# Nanobody mutations against an F-box associated domain-containing protein

The target was an F-box associated domain-containing protein from the Brassicaceae, and the sequence used may cover just one of its domains.

Target sequence: MDTDWPWFSYAVIDNLLCNYIEGGFRWYDTNARVWKGLKGVKGLPKFPRYIARLADYGGKMAVFWERVLASTGFKDKMILCAVIALERRNSEEIWGKVEWHDTVLTVSKSCRVDYALATTV

Starting nanobody (VHH): QVQLVESGGALVQPGGSLRLSCAASGFTLSLRVVRWYRQAPGKEREWVAGMDLLDSTTSYEDSVKGRFTISRDDARNTVYLQMNSLKPEDTAVYYCNVLGRREYWGQGTQVTVSS

A model of the two together, with the target as the first chain:
């Protein structure tokens, strides 16, 4: 077991329980009692095995993650965000459309993602 | 039991070469940032080189550029630092550092460059 828990994150978004595990966004189908993969998510930059946080953003999924900048000797980091609209296409499928993604903050290494969330509305 | 273990430090003549290893156990290095630091006696620990294992992007401190190379072996969960054209000023304890949600340090391996 990787002791760098929590390498995934959960959020409730428009009454859907969602998570991110190892490159995959998922939602919980309460009727079937199983996790299912979010379909159609494209256009995101490569990001790590774990993310910093999922959050509800007006009924859409906000995803936050960090990159440590090589040009600074891996001292400074960027906080990045993607907003993904969720669309149910049938009883078995929920699709994700990336609406935008961008760097939302560039900070010295001591800044936490929780602070970044508080400052990015 | 999370552990980083450096190895490969030795006594070597100026102009020689060494390869250091940083092996992780209890967690996976892939998608994390691995950094090498060194500390000479009486000096502050300084950054030497790093690799973001997400995309293999590397960066090196100016004094080691062209002489030191980071590489990875995901199957062995290990990162290497190849050190060529070693100079007496490269003498230090070399530390592996892994940055993810948490920061991990190894215990260090001694490199001595002396005639």
């Amino acid at each position: 077991m990787d002791t760098d828990w929590p390498w995934f994150s959960y959020a409730v978004i428009d009454n859907l329980l969602c998570n991110y595990i190892e490159g995959g966004f998922r939602w919980y189908d309460t009727n079937a009692r199983v996790w299912k993969g979010l379909k159609g998510v494209k256009g995101l930059p490569k990001f790590p095995r774990y993310i910093a946080r999922l959050a509800d953003y007006g009924g859409k999924m906000a995803v936050f993650w960090e990159r440590v900048l090589a040009s600074t000797g891996f001292k400074d980091k960027m906080i990045l965000c993607a907003v993904i609209a969720l669309e149910r296409r049938n009883s078995e499928e929920i699709w994700g459309k990336v609406e935008w993604h961008d760097t939302v903050l560039t900070v010295s290494k001591s800044c936490r993602v929780d602070y970044a969330l508080a400052t990015t509305v | 039991q999370v552990q980083l273990v450096e190895s490969g430090g030795a006594l070597v003549q100026p102009g020689g070469s060494l390869r250091l290893s940083c092996a992780a156990s209890g967690f996976t290095l892939s998608l994390r940032v691995v950094r090498w630091y060194r500390q000479a006696p009486g000096k502050e620990r300084e950054w030497v080189a790093g690799m973001d294992l997400l995309d293999s992007t590397t960066s090196y401190e100016d004094s080691v550029k062209g002489r030191f190379t980071i590489s990875r072996d995901d199957a062995r969960n290990t990162v290497y630092l190849q050190m060529n054209s070693l100079k007496p000023e490269d003498t230090a304890v070399y530390y592996c550092n892994v940055l993810g949600r948490r920061e991990y340090w190894g215990q260090g391996t001694q490199v001595t460059v002396s005639s």

Residues are numbered sequentially along each chain, without an antibody numbering scheme. The site on the target combined a nonpolar surface around Val68, Ala70, Gly73 and Phe74, a basic region formed by Arg67 and the loop from Lys46 to Tyr50, and an acidic N-terminal stretch containing Asp2 and Asp4.

Every structure and outcome here reflects a prediction model's reading of the interface, and none was measured. Each step made one mutation in the template, meaning the best design up to that point, and was compared with it.

## Step 1: T28I

Thr28 in the binder's CDR1, which only grazed the target's Asp2 and Arg49, was changed to isoleucine. Predicted affinity stayed about the same, and the template was kept. Ile28 brushed the same residues and Trp5, while a backbone hydrogen bond between binder Gly26 and target Thr3 disappeared. The position was probably too peripheral for extra nonpolar surface to matter.

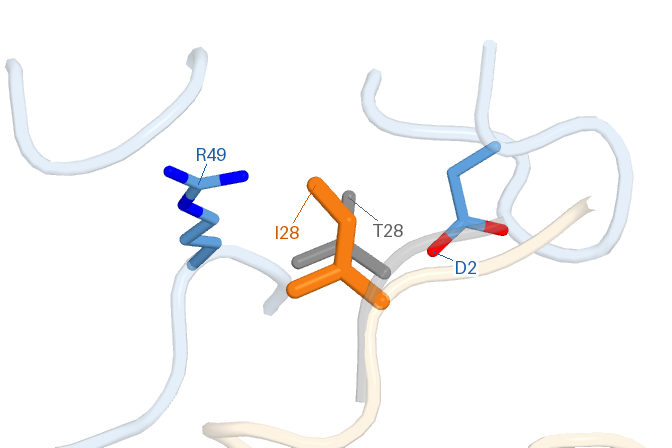
T28I beside target Asp2 and Arg49, with the old side chain in gray, the new one in orange and target residues in blue. Throughout, dashed lines are the polar contacts of just the one model drawn; the text counts only contacts that most of the models share.

## Step 2: R35F

Phenylalanine replaced CDR1's Arg35, which lay against target Phe74 and hydrogen-bonded to its backbone. The variant was predicted to bind more tightly and became the template. Phe35 kept the packing, and in a shifted pose the binder's framework Trp47 also reached Phe74. Nonpolar contact around that ring apparently outweighed the loss of the hydrogen bond and of two other links, binder Gly26 to target Thr3 and binder Arg32 to target Asp4.

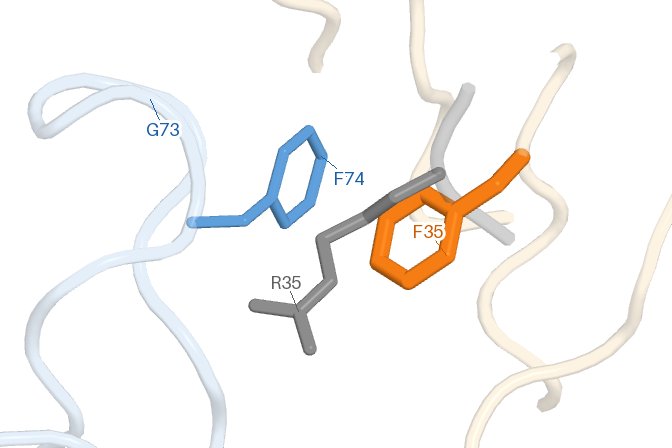
R35F with target Gly73 and Phe74.

## Step 3: D52W

Asp52 in CDR2 formed a salt bridge with target Arg67 and rested against Phe74. With tryptophan in its place, predicted affinity decreased sharply, and the mutation was dropped. The nanobody could no longer be placed reliably. Removing the charge that faced Arg67 and adding a bulky ring may both have contributed.

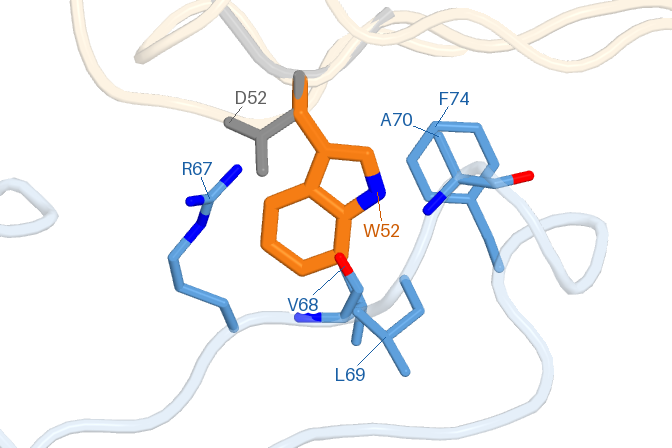
D52W overlaid on the template's pose, near target Arg67, Val68, Ala70 and Phe74.

## Step 4: V33M

CDR1's Val33, nestled against target Val68 and Phe74, was mutated to methionine. Binding was predicted to be much weaker, so valine stayed. No dependable pose emerged to show why. Methionine is also nonpolar, but its longer chain may not have fitted a space that suited compact valine.

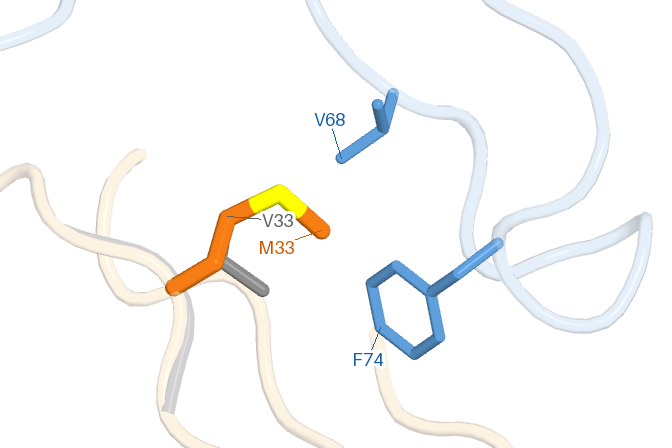
V33M superimposed on the template's pose, with target Val68 and Phe74.

## Step 5: F35Y

Tyrosine added a hydroxyl to binder Phe35, whose ring leaned on target Phe74. Predicted affinity decreased, and the template was unchanged. The variant's placement was uncertain, but one plausible cost was bringing a polar group into a nonpolar contact without a good hydrogen-bond partner.

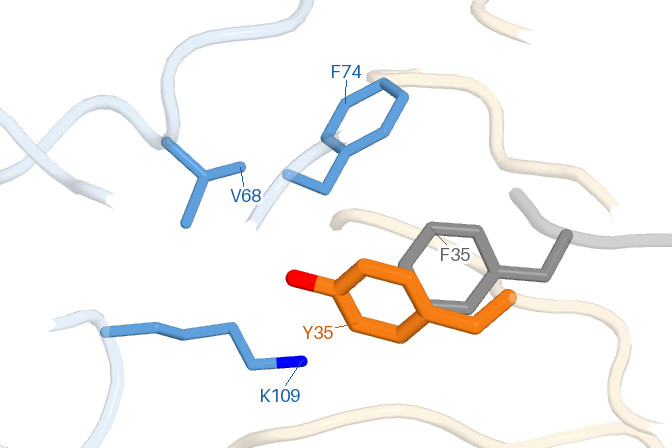
F35Y among target Val68, Phe74 and Lys109.

## Step 6: S59K

Ser59 in CDR2, in contact with target Phe74 in this template, was exchanged for lysine. This variant was predicted to bind far more weakly and was set aside. It gave no trustworthy pose, so the idea that a long, charged side chain crowded the Phe74 loop remained an inference.

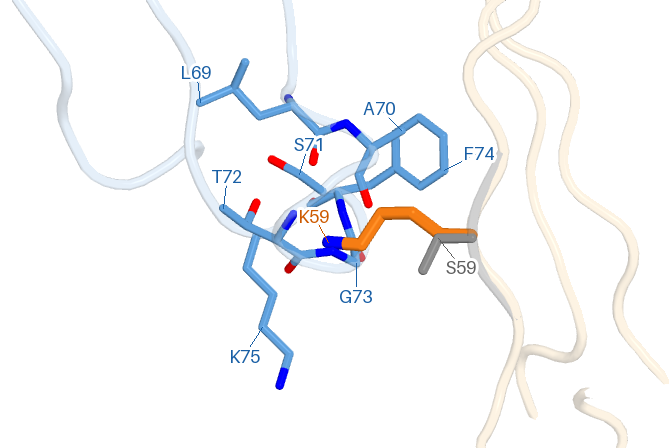
S59K laid onto the template's pose, alongside target residues Leu69 through Lys75.

## Step 7: F35L

Leucine took the place of binder Phe35, which lay against target Phe74. Predicted affinity increased, and F35L was carried forward. Leu35 still met Phe74, while binder Trp47 gained contact with target Gly73 and binder Ser59 with target Ala70. Binder Val33 lost touch with target Val68. A smaller nonpolar side chain may have let the target's loop settle closer to the nanobody.

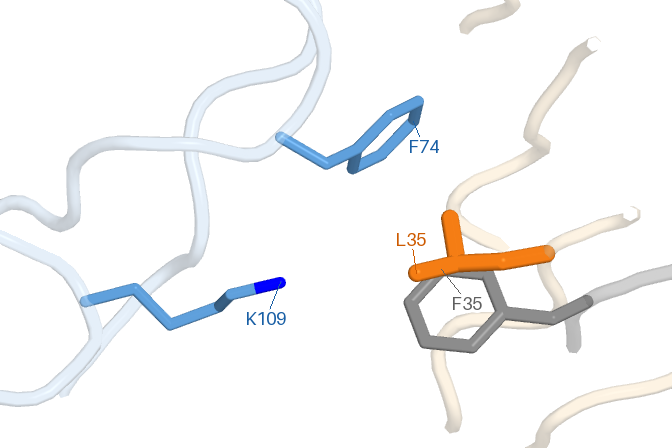
F35L with target Phe74 and Lys109.

## Step 8: L54E

CDR2's Leu54, which lay across target Lys46, Phe47 and Arg67, became glutamate. The design was predicted to bind more weakly, and leucine was retained. Glu54 formed a salt bridge with Arg67 but gave up the packing. Elsewhere, binder Leu31 left target Pro48 and binder Arg101 reached target Trp7. The new charge pair probably did not repay the lost nonpolar contact, perhaps because the binder's Asp52 and Asp55 were already available to Arg67.

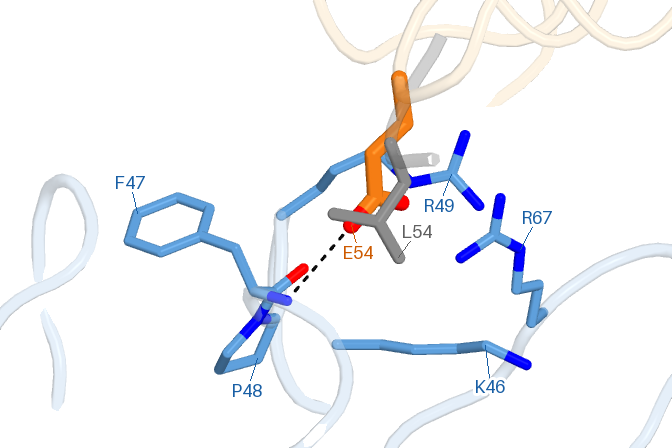
L54E beside target Lys46, Phe47, Pro48, Arg49 and Arg67.

## Step 9: S59L

Binder Ser59 now hydrogen-bonded to the backbone of target Ala70 and fitted against Ala70 and Phe74. Substituting leucine caused a large decrease in predicted affinity, and serine stayed. Leu59 only skimmed target Ala70, Gly73 and Phe74, and binder Trp47 lost its contact with Gly73. Leucine's side chain cannot make the hydrogen bond, and its bulk likely held the loop away.

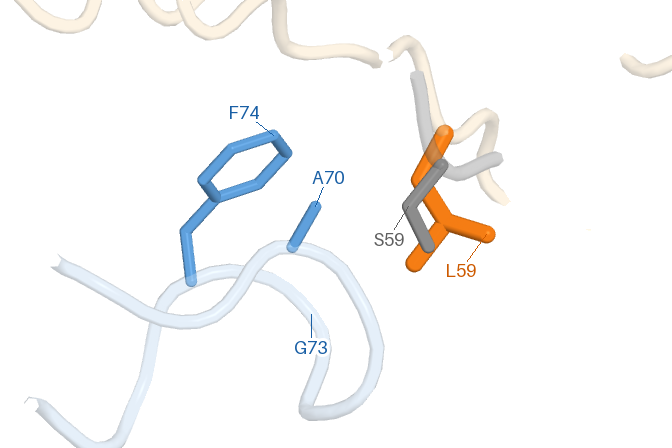
S59L facing target Ala70, Gly73 and Phe74.

## Step 10: L31I

Leu31 in CDR1, resting on target Pro48 and Arg49, was swapped for its isomer isoleucine. There was little change in predicted affinity, so the template stood. The pose shifted, leaving Ile31 without a consistent target contact. Binder Arg32 moved away from the like charge of target Arg49 and paired with Glu66, and binder Val33 regained target Val68. These gains may have offset the lost packing.

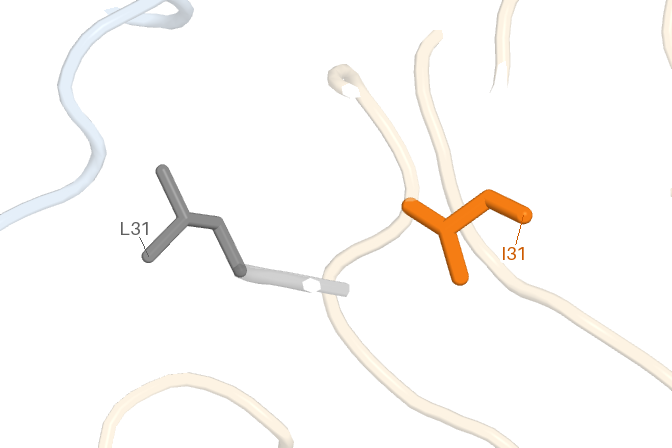
L31I with the template laid onto the new pose and no target residue near enough to draw.

## Step 11: S59I

Isoleucine was tried at binder Ser59, which touched target Phe74 and hydrogen-bonded to the Ala70 backbone. Predicted affinity fell steeply, and the mutation was discarded. No reliable pose was found. Taken with lysine and leucine, this suggested that the position needed serine's small size, its hydroxyl, or both.

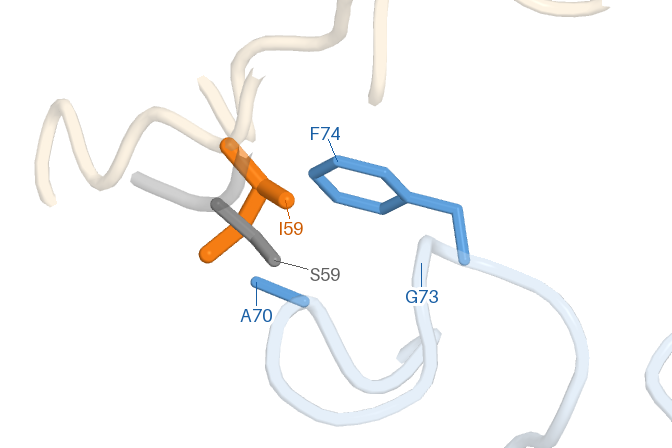
S59I next to target Ala70, Gly73 and Phe74.

## Step 12: L35W

Binder Leu35, a packing partner of target Phe74, was enlarged to tryptophan. The nanobody was predicted to bind much more weakly, and Leu35 remained. Its placement was too uncertain to assign contacts. Excess bulk was a likely cause, consistent with leucine having outperformed phenylalanine.

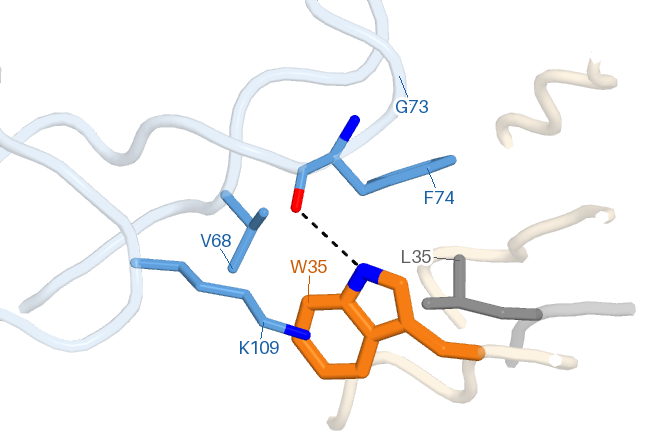
L35W with target Val68, Gly73, Phe74 and Lys109.

## Step 13: G50A

Alanine added a methyl group at CDR2's Gly50, which made only glancing contact with target Phe74. A large drop in predicted affinity followed, and glycine was kept. The variant had no well-defined pose. Glycine may have left room for Phe74 or allowed a backbone shape that other residues disfavor, so its sparse contacts did not necessarily mean spare space.

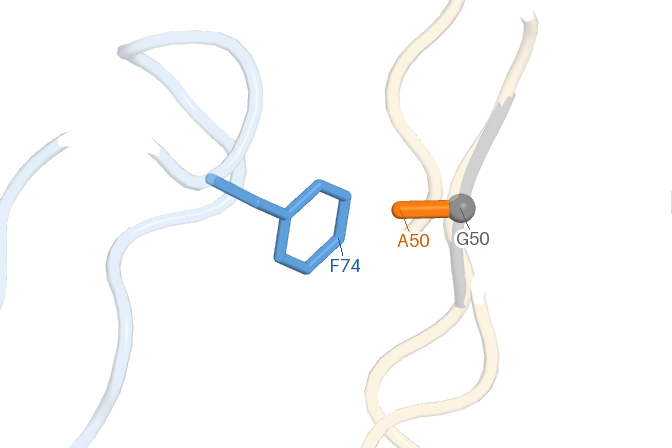
G50A overlaid on the template's pose beside target Phe74.

## Step 14: R101T

Arg101 in CDR3, then lying against target Asp4, was shortened to threonine. The variant was predicted to bind about as tightly as the template and was not adopted. Thr101 contacted target Tyr50 instead, so one modest contact seemed to have been traded for another.

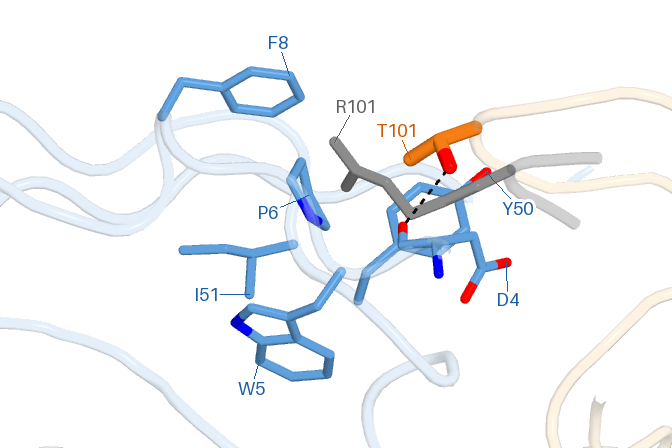
R101T near target Asp4, Trp5, Pro6 and Tyr50.

## Step 15: L31D

Aspartate replaced binder Leu31, which sat against target Pro48 and Arg49. Predicted affinity increased, making this the new template. Asp31 preserved the Pro48 contact and engaged Arg49 through both a salt bridge and a hydrogen bond to its backbone. Binder Val33 also recovered target Val68, and binder Leu54 reached Pro48. The short acidic side chain probably suited this basic loop because it added polar interactions that neither leucine nor isoleucine could offer.

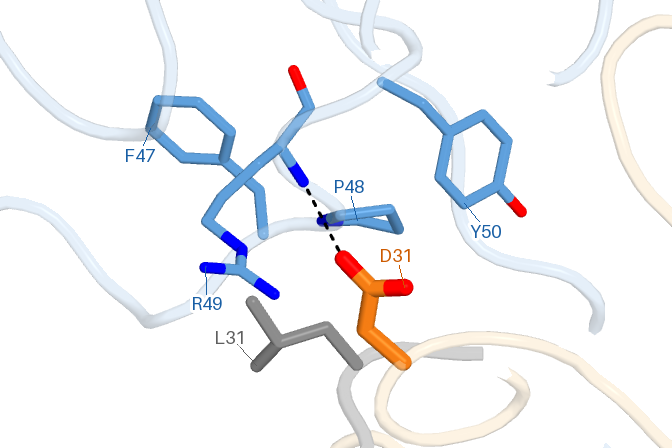
L31D with target Phe47, Pro48, Arg49 and Tyr50.

## Step 16: L54R

Binder Leu54, now in contact with target Lys46, Phe47, Pro48 and Arg67, was changed to arginine. Much weaker binding was predicted, and the template was retained. Arg54 lost that packing and brought a positive charge close to Arg67. Both charged replacements had sacrificed leucine's contacts, and added repulsion could explain why arginine cost more than glutamate.

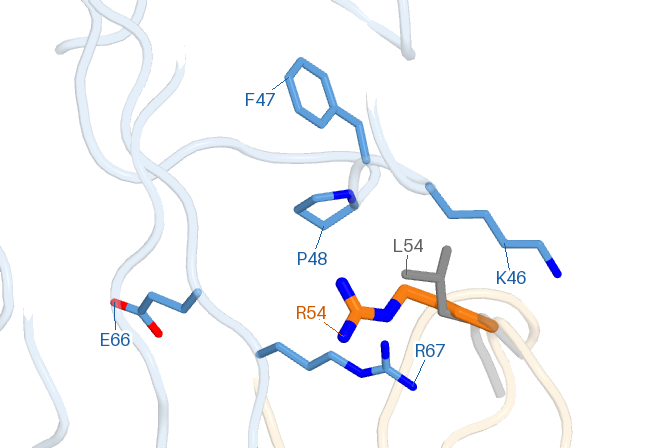
L54R among target Lys46, Phe47, Pro48, Glu66 and Arg67.

## Step 17: L99P

CDR3's Leu99, which leaned on target Val68, was mutated to proline. Predicted affinity was essentially unchanged, and leucine stayed. Pro99 made no persistent contact with the target, suggesting that packing from this position had contributed little.

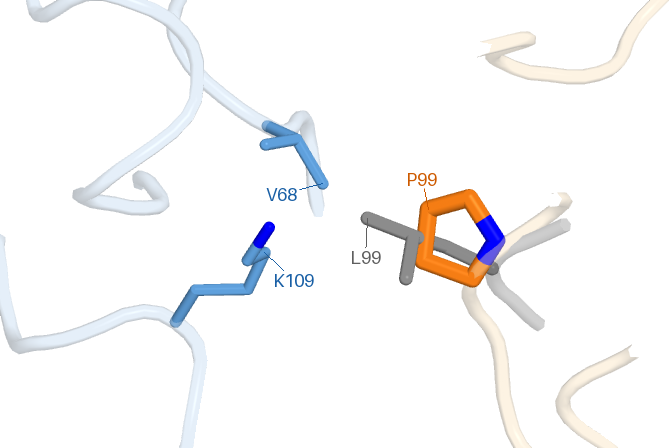
L99P with target Val68 and Lys109.

## Step 18: G50Y

Tyrosine was introduced at binder Gly50, which lightly touched target Phe74. The variant was predicted to bind far more weakly and was not kept. It could not be positioned with confidence. As with alanine, the likeliest reading was that this spot had no room for a side chain.

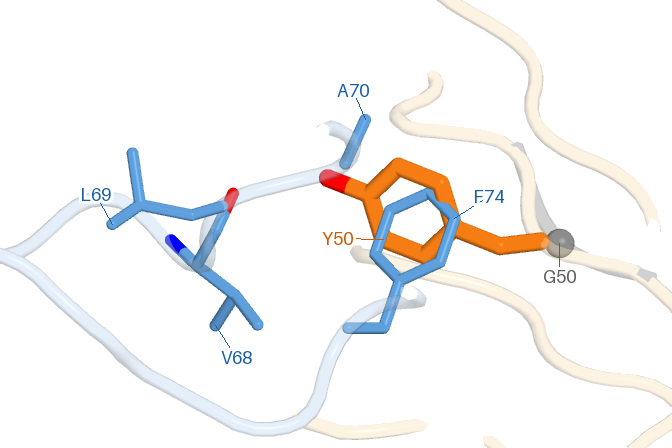
G50Y superimposed on the template's pose, with target Val68, Leu69, Ala70 and Phe74.

## The final design: L31D/R35L

The best design carried L31D/R35L, with position 35 having reached leucine by way of phenylalanine. It was predicted to bind much more tightly than the starting nanobody, although confidence in its modelled interface was only moderate.

Final sequence: QVQLVESGGALVQPGGSLRLSCAASGFTLSDRVVLWYRQAPGKEREWVAGMDLLDSTTSYEDSVKGRFTISRDDARNTVYLQMNSLKPEDTAVYYCNVLGRREYWGQGTQVTVSS

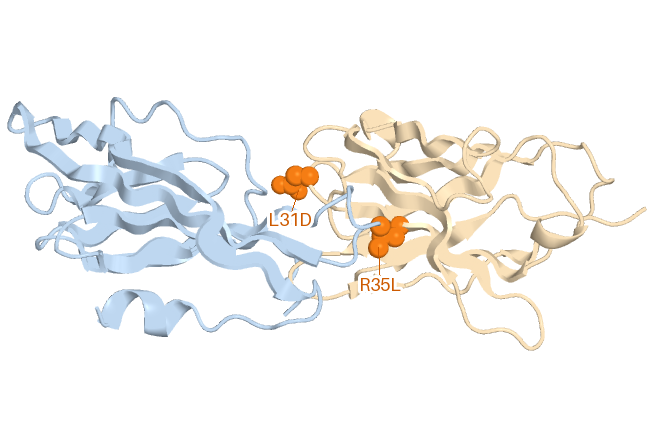
The whole final complex, with the target in pale blue, the binder in pale orange and the L31D/R35L side chains as orange spheres.

## What the predictions favored

Around target Phe74, the predictions favored a close fit from the binder's Val33, Leu35, Trp47 and Ser59. Position 35 did best with a medium-sized nonpolar side chain, position 33 with compact valine, and position 59 with a serine able to hydrogen-bond to the target's Ala70 backbone. Binder position 50 was best left as glycine.

In the basic region, the favored arrangement mixed charge pairing with nonpolar packing. Binder Asp31 paired with target Arg49, binder Asp52 and Asp55 with target Arg67, and binder Leu54 lay against Arg67 and the target loop from Lys46 to Pro48. The binder's Trp47 and Asp55 were never mutated, so their roles rested on modelled contacts alone. Binder positions 28, 99 and 101 each tolerated the one replacement tried, without gain.

The predictions argued against enlarging binder positions 33, 50 or 59, putting tyrosine or tryptophan at 35, trading Asp52 for a bulky ring, or placing either charge at 54. An added acid raised predicted affinity where it kept some packing and gained a hydrogen bond, but lowered it where a salt bridge came at the expense of the packing.